# Shaping a nanobody against a ketosteroid isomerase-related protein

The starting design is a nanobody that takes up no dependable position on its target, a ketosteroid isomerase-related protein from Actinomycetes. All structures and binding effects here are computed, and none has been checked by experiment.

Starting nanobody: EVQLLESGGGEVQPGGSLRLSCAASGFTDDHYFTHWYRQAPGKQREWVSTIFRKGMTYYAESVKGRFTISRDNAKNTLYLQMSSLRAEDTAVYYCARVGPMFFSANVWGQGTLVTVKP

Target: MSSNVEIVRKMYSDLAEGNFDAIFEALAPDVEWAEPELEYLPYPGLTKGRDNVAAEVFAKIPGVYEKIEFIPEVLIDGGATVTVMGPATTKGPYGAAEHFRFAHVVRVEGGKVVRFDHFVDTHKIARTLSARPDSA

Structure prediction before any mutation:
């Protein structure tokens, strides 16, 4: 219902359409973007600033994953905080695609995303990113 | 079907310059963002630079101030102007286009070799 939920919902449709400029326009200039730290991922655990999110996270995705997909099945309206849950698919360069459920916790202030937290199955992601074929 | 072909690689001396091109062919009516990557022997492919659909540009720290990404939409061509080249810039350089549908329509070129000699 809230405009915050609709801001966040639109980010997923923009992602599906590859409209990354619109995603970045939805981020506050000083946004905080949290990713899980994994050995095979080039992302910092925390990225500060919209330009840094574009460069350190989004621009690096094609070099890490062959496919990623996050389907927003449930959006929970917590006012300034929107929680999104749903199915995810990831495929790196090794092995089969992995499927798991994700959560995103997104804080919105003044119509802009000021904080994004990404929660995923790091074990399954690591399996698709590892170069070792027989050590699952 | 989109195909990407890199060109402009070669041998240069340290401190030299090269301009890489990436020509797109096939049906190319929508580019959401475009990248340069490189892969040195024995290393994983690493991101170099990105230009987004509306022209914002980003660079890996190792190349900031030395490399410039640009695009000519009329020619469907992506460029990487490299200057002040160093031995550690030696790699096969790839262009890549990220398509819609959750990064599932990515297209990669075949690569062009850049060798920076001592």
């Amino acid at each position: 219902m809230s405009s915050n939920v609709e801001i966040v919902r639109k980010m997923y449709s923009d992602l599906a359409e590859g409209n990354f400029d619109a995603i970045f326009e939805a981020l506050a200039p000083d946004v905080e973007w949290a990713e899980p730290e994994l050995e095979y991922l080039p992302y910092p655990g925390l990225t500060k600033g919209r330009d840094n999110v574009a460069a350190e996270v989004f621009a690096k995705i094609p070099g890490v994953y062959e496919k990623i997909e996050f389907i927003p099945e449930v959006l929970i309206d917590g006012g300034a905080t929107v929680t999104v849950m749903g199915p995810a698919t990831t495929k790196g360069p090794y092995g089969a695609a992995e499927h798991f459920r994700f959560a995103h916790v997104v804080r919105v202030e003044g119509g802009k995303v000021v904080r994004f937290d990404h929660f995923v199955d790091t074990h399954k992601i690591a399996r698709t990113l590892s170069a070792r074929p027989d050590s699952a | 079907e989109v195909q990407l072909l890199e060109s402009g690689g070669g041998e240069v001396q340290p401190g030299g310059s090269l301009r890489l091109s990436c020509a797109a062919s096939g049906f190319t009516d929508d580019h959401y963002f475009t990248h340069w990557y490189r892969q040195a022997p024995g290393k994983q492919r690493e991101w170099v630079s990105t230009i987004f659909r509306k022209g914002m540009t980003y660079y890996a720290e190792s190349v900031k101030g030395r490399f410039t990404i640009s695009r000519d939409n009329a020619k469907n061509t992506l460029y990487l102007q490299m200057s002040s080249l160093r031995a550690e810039d030696t790699a096969v350089y790839y262009c890549a286009r990220v398509g819609p549908m959750f990064f599932s329509a990515n297209v990669w070129g075949q690569g062009t070799l850049v060798t920076v000699k001592p």

Residues are numbered sequentially along each chain, not by an antibody scheme. Each trial mutates the baseline, the best nanobody so far.

## Trial 1: Ser30, Ala32, Lys100

Is the variant with serine in place of Asp30, alanine in place of Tyr32 and lysine in place of Pro100 an improvement or a regression? Neither; predicted binding is on par. These CDR1 and CDR3 mutations leave the pose uncertain and are set aside.

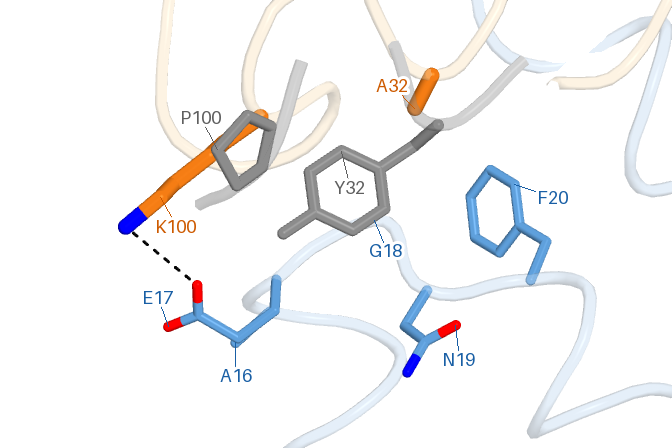
Lys100 and Ala32 (orange, old side chains gray) are shown with target residues Ala16 to Phe20 (blue). In every panel, a dashed line is a polar contact in that particular model; the text counts only contacts that most of the models share.

## Trial 2: Lys32, Asn102, Trp103

Lysine in place of Tyr32, asparagine in place of Phe102 and tryptophan in place of Phe103: keep or toss? Either, as predicted binding is about the same. There are still no reliable contacts to interpret, and the baseline stays.

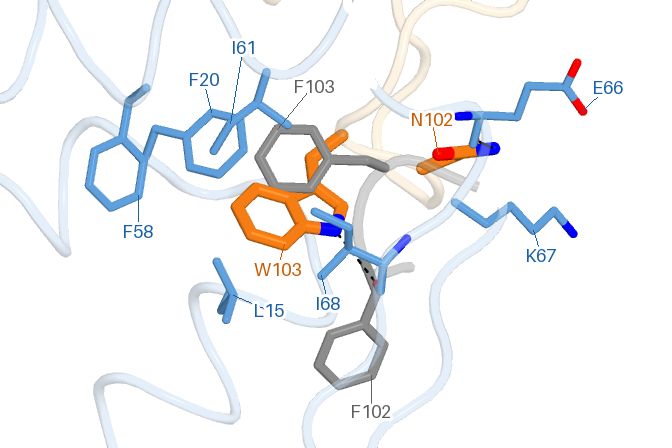
Trp103 and Asn102 appear with target residues including Phe20, Ile61 and Ile68.

## Trial 3: Gly103

What does glycine in place of Phe103 do to affinity? Nothing meaningful is predicted. Removing this CDR3 ring alone does not settle the pose, so the starting design remains the baseline.

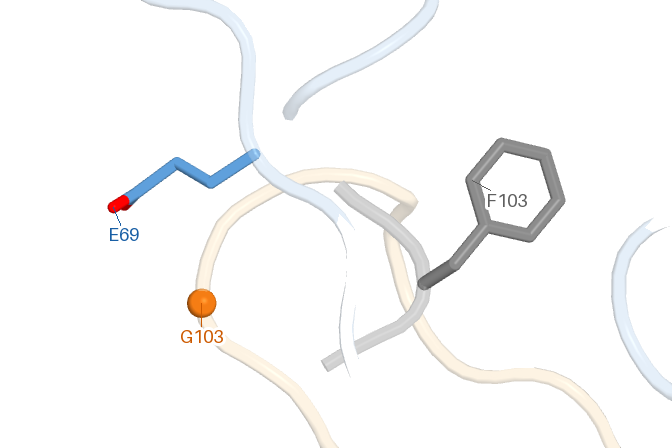
Gly103 appears with target Glu69, the old binder overlaid on the new pose.

## Trial 4: Met33, Ser102, Gly103

Do methionine in place of Phe33, serine in place of Phe102 and glycine in place of Phe103 bring an improvement or a regression? An improvement in predicted binding, making this the baseline.

A defined pose emerges. Met33 in CDR1 rests against target Phe20 and Phe58. In CDR3, Ser102 hydrogen-bonds to the backbone of target Ala16, and Gly103 forms a backbone-to-backbone hydrogen bond with target Ile68. Shedding bulky rings may let the main chains approach, although Gly103 alone is insufficient and neither companion is tested separately.

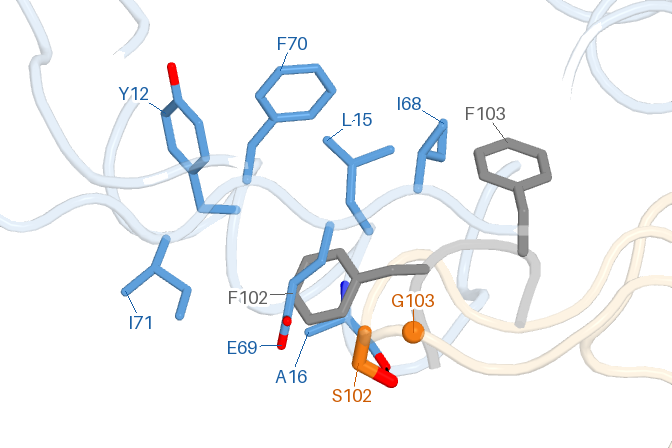
Ser102 and Gly103 are shown with target residues including Ala16 and Ile68.

## Trial 5: Ser31, Met35, His52

Serine in place of His31, methionine in place of His35 and histidine in place of Phe52: keep or toss? Toss; predicted binding worsens sharply and the pose becomes uncertain.

In the baseline, His31 only grazes the target, but His35 meets target Ala59 and Pro62, and Phe52 in CDR2 covers target Phe20, Asp21, Phe24 and Ala54. A more polar histidine may suit that largely hydrophobic patch poorly, though the three effects cannot be separated.

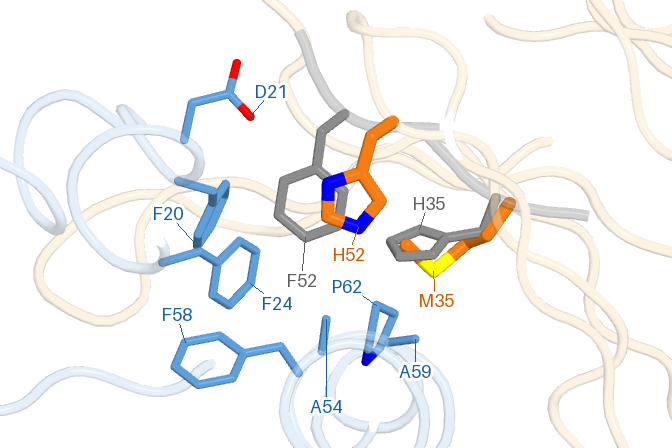
His52 and Met35 appear with target residues including Phe20, Phe24 and Pro62.

## Trial 6: Ile100, Glu103, Lys105

What do isoleucine in place of Pro100, glutamate in place of Gly103 and lysine in place of Ala105 do to affinity? They are predicted to lower it greatly, and are dropped.

Baseline Pro100 touches target Glu17 and Gly18, Gly103 bonds to target Ile68, and Ala105 lies against target Lys67. The variant has no reliable pose. Replacing proline and glycine may reshape CDR3, and Lys105 could repel the target's lysine.

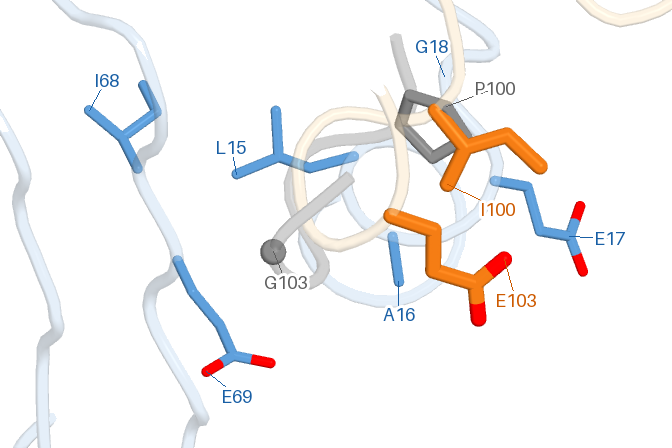
Ile100 and Glu103 appear with target residues including Glu17, Gly18 and Ile68.

## Trial 7: Gly101, Val104, Leu106

Are glycine in place of Met101, valine in place of Ser104 and leucine in place of Asn106 an improvement or a regression? A large improvement in predicted binding, and all three carry forward.

The pose shifts. Position 101 gives up a backbone bond to target Leu15 and its packing against target Leu15, Phe20, Ile61 and Ile68. Val104 takes over much of that patch, contacting target Phe20, Ile61, Tyr65, Lys67 and Ile68, whereas serine hardly reaches the surface. Leu106 trades hydrogen bonds with target Tyr65 and Glu66 for contact with target Pro62. Moving the hydrophobic anchor along CDR3 plausibly helps, but no mutation is isolated.

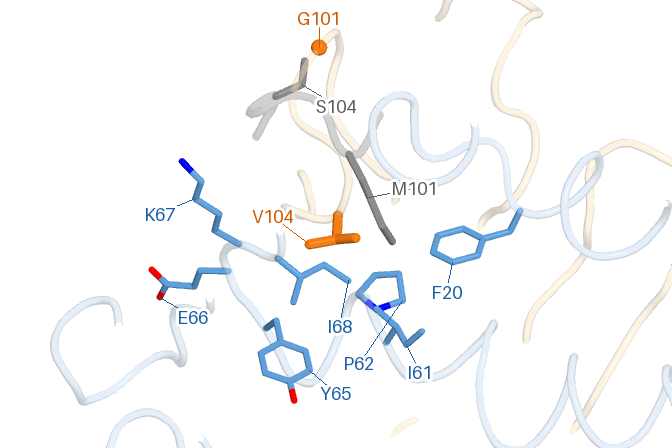
Val104 and Gly101 appear with target residues including Phe20 and Ile68, the old binder overlaid on the new pose.

## Trial 8: Val106

Valine in place of Leu106: keep or toss? Keep; predicted binding improves, giving a new baseline.

Both residues touch target Pro62, but valine adds a backbone-to-backbone hydrogen bond with target Glu66. Binder His35 and Tyr37 also gain contact with that proline, and Tyr37 bonds to the backbone of target Ala59, while binder Val98 and Val104 lose some packing. Valine is shorter and favors an extended backbone, which may allow a closer fit.

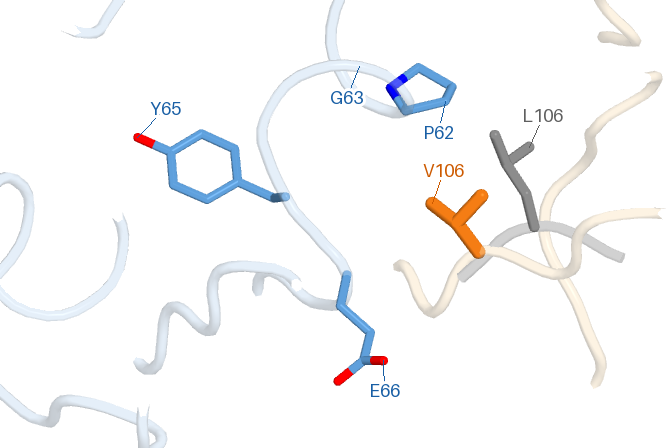
Val106 is shown with target Pro62, Gly63, Tyr65 and Glu66.

## Trial 9: Tyr54

What does tyrosine in place of Lys54 do to affinity? It lowers predicted affinity steeply, so lysine stays.

This CDR2 position keeps its backbone hydrogen bond to target Asp21, and tyrosine even adds packing there, so the contacts do not explain the loss. Positive charge may matter near the target's acidic Asp21 and Glu25.

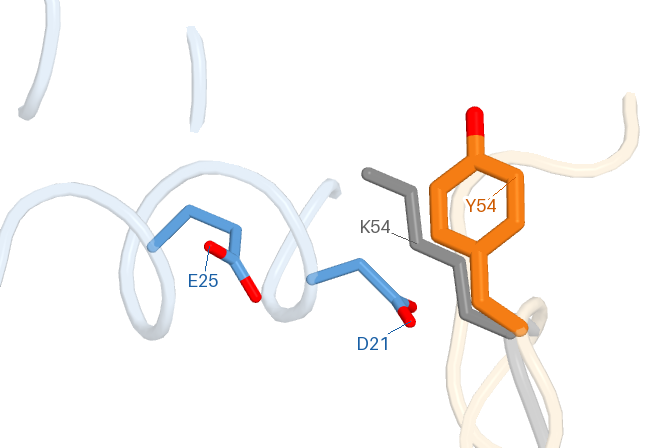
Tyr54 appears with target Asp21 and Glu25.

## Trial 10: Leu56, Ala58, Leu106

Is the variant with leucine in place of Met56, alanine in place of Tyr58 and leucine in place of Val106 an improvement or a regression? A large predicted regression, leaving the baseline unchanged.

Position 56 moves from target Phe24 to target Asp51. Ala58 loses tyrosine's hydrogen bond to that aspartate, and Leu106 loses the backbone bond to target Glu66. A new salt bridge between binder Lys54 and target Glu25 apparently cannot compensate.

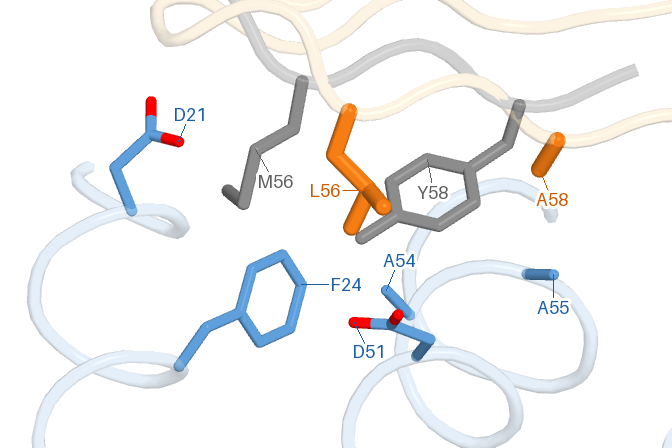
Ala58 and Leu56 appear with target residues including Phe24, Asp51 and Ala55.

## Trial 11: Ala58

Alanine in place of Tyr58, alone: keep or toss? Toss; predicted binding is far weaker.

Tyr58 in CDR2 lies across the target's helical Asp51, Ala54 and Ala55 and hydrogen-bonds to the aspartate. Alanine reaches only target Ala55, and binder Phe52 slips off target Phe20 and Asp21. Tyrosine's ring and hydroxyl probably steady this whole side of the interface.

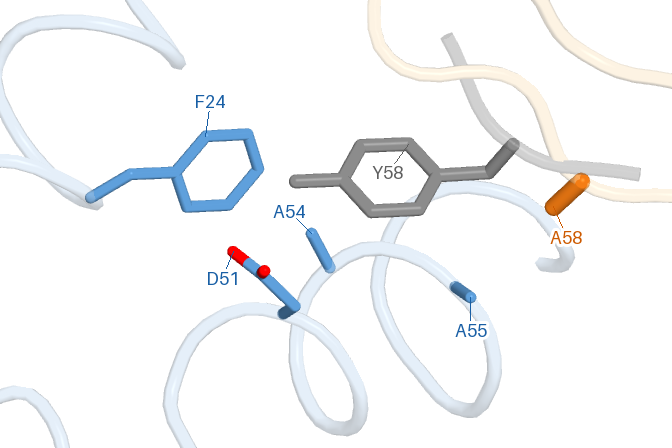
Ala58 is shown with target Phe24, Asp51, Ala54 and Ala55.

## Trial 12: Met34, Leu56, Leu106

What do methionine in place of Thr34, leucine in place of Met56 and leucine in place of Val106 do to affinity? They cut predicted affinity sharply and are discarded.

Position 34 makes no lasting target contact either way, and Leu56 still meets target Phe24. Leu106 again lacks the bond to target Glu66, while binder His35 and Tyr37 lose target Pro62. This reverses the gains of trial 8, making Leu106 the likeliest cause.

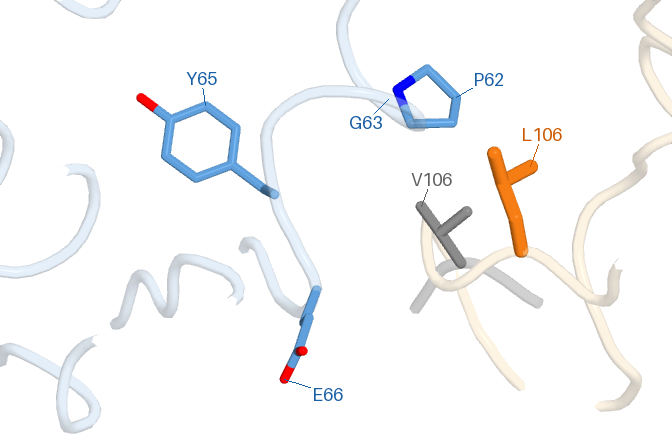
Leu106 appears with target Pro62, Gly63, Tyr65 and Glu66.

## Trial 13: Tyr105

Is tyrosine in place of Ala105 an improvement or a regression? Neither; predicted binding is on par, and alanine stays.

Alanine brushes target Glu66 and Lys67, while tyrosine leans on the glutamate. Extra contact with this charged stretch seems to add little.

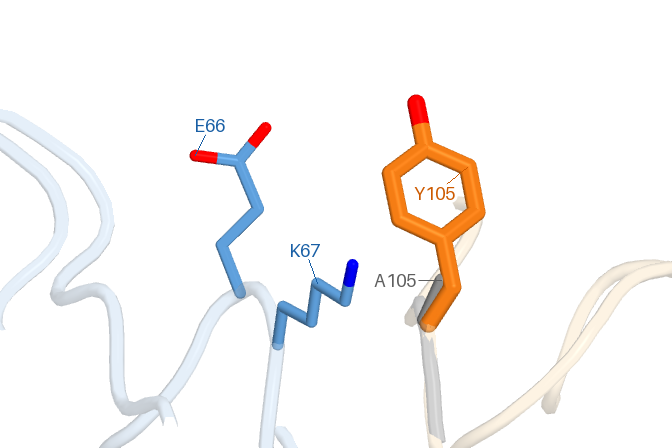
Tyr105 is shown with target Glu66 and Lys67.

## Trial 14: Ala58, Tyr105, Leu106

Alanine in place of Tyr58, tyrosine in place of Ala105 and leucine in place of Val106: keep or toss? Toss; predicted binding worsens.

Positions 58 and 106 lose their hydrogen bonds to target Asp51 and Glu66, respectively, and Tyr105 only skims the surface. The contacts leave unclear why the decline is milder than with Ala58 alone.

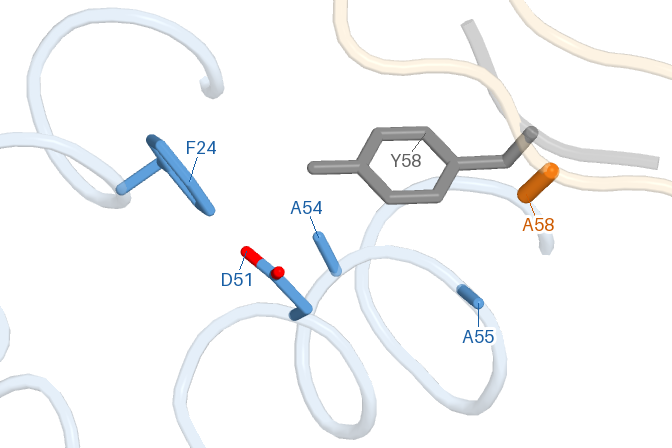
Ala58 appears with target Phe24, Asp51, Ala54 and Ala55.

## Trial 15: Met34, Leu56, Tyr105

What do methionine in place of Thr34, leucine in place of Met56 and tyrosine in place of Ala105 do to affinity? Nothing meaningful; predicted affinity holds steady and the baseline stands.

Met34 stays off the target, Leu56 preserves the hydrophobic contact with target Phe24, and Tyr105 makes only glancing contact. Tolerance of Met34 and Leu56 here further implicates Leu106 in trial 12.

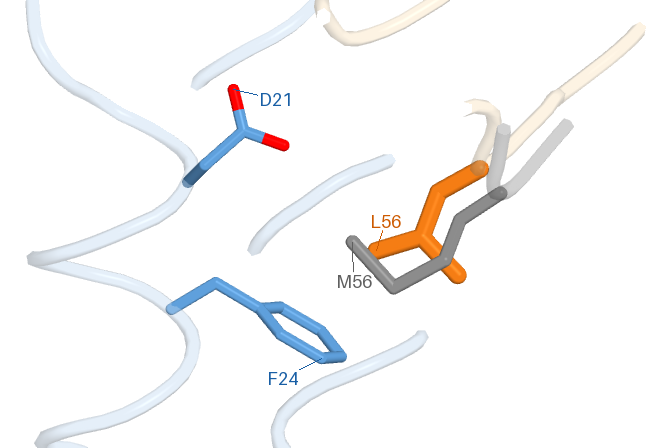
Leu56 is shown with target Asp21 and Phe24.

## What this target wants

The best design comes from trial 8. It carries Met33, Gly101, Ser102, Gly103, Val104 and Val106, has a confidently modeled interface, and is predicted to bind far better than the start.

Final nanobody: EVQLLESGGGEVQPGGSLRLSCAASGFTDDHYMTHWYRQAPGKQREWVSTIFRKGMTYYAESVKGRFTISRDNAKNTLYLQMSSLRAEDTAVYYCARVGPGSGVAVVWGQGTLVTVKP

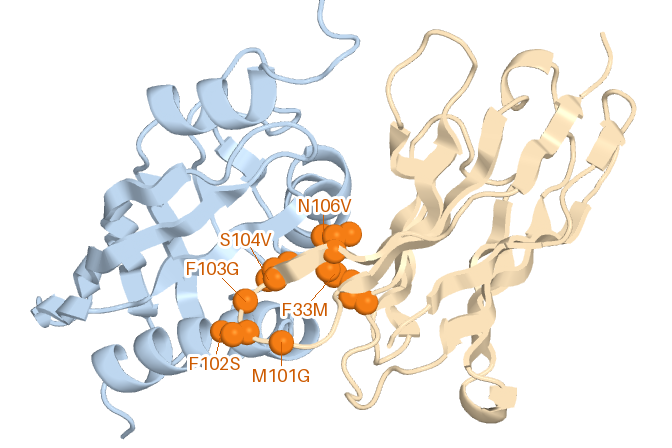
The final complex shows the target in pale blue and the binder in pale orange, with mutated side chains as orange spheres.

The predictions favor hydrophobic cover for the target's helical Phe20, Phe24 and Phe58, supplied by binder Met33, Phe52 and methionine or leucine at 56. They favor tyrosine at 58, bonded to target Asp51, and lysine over tyrosine at 54, beside target Asp21. Binder His35 and the framework's Tyr37, Trp47 and Trp108 gather around target Ala59 to Gly63.

In CDR3, the favored combination is small residues at 101 to 103 and valines at 104 and 106, which pack against the target while pairing with the backbone of its Ile68 and Glu66. The models argue against alanine at 58 and leucine at 106 and, less certainly because the mutations come in groups, against a polar residue at 52 or charges at 103 and 105.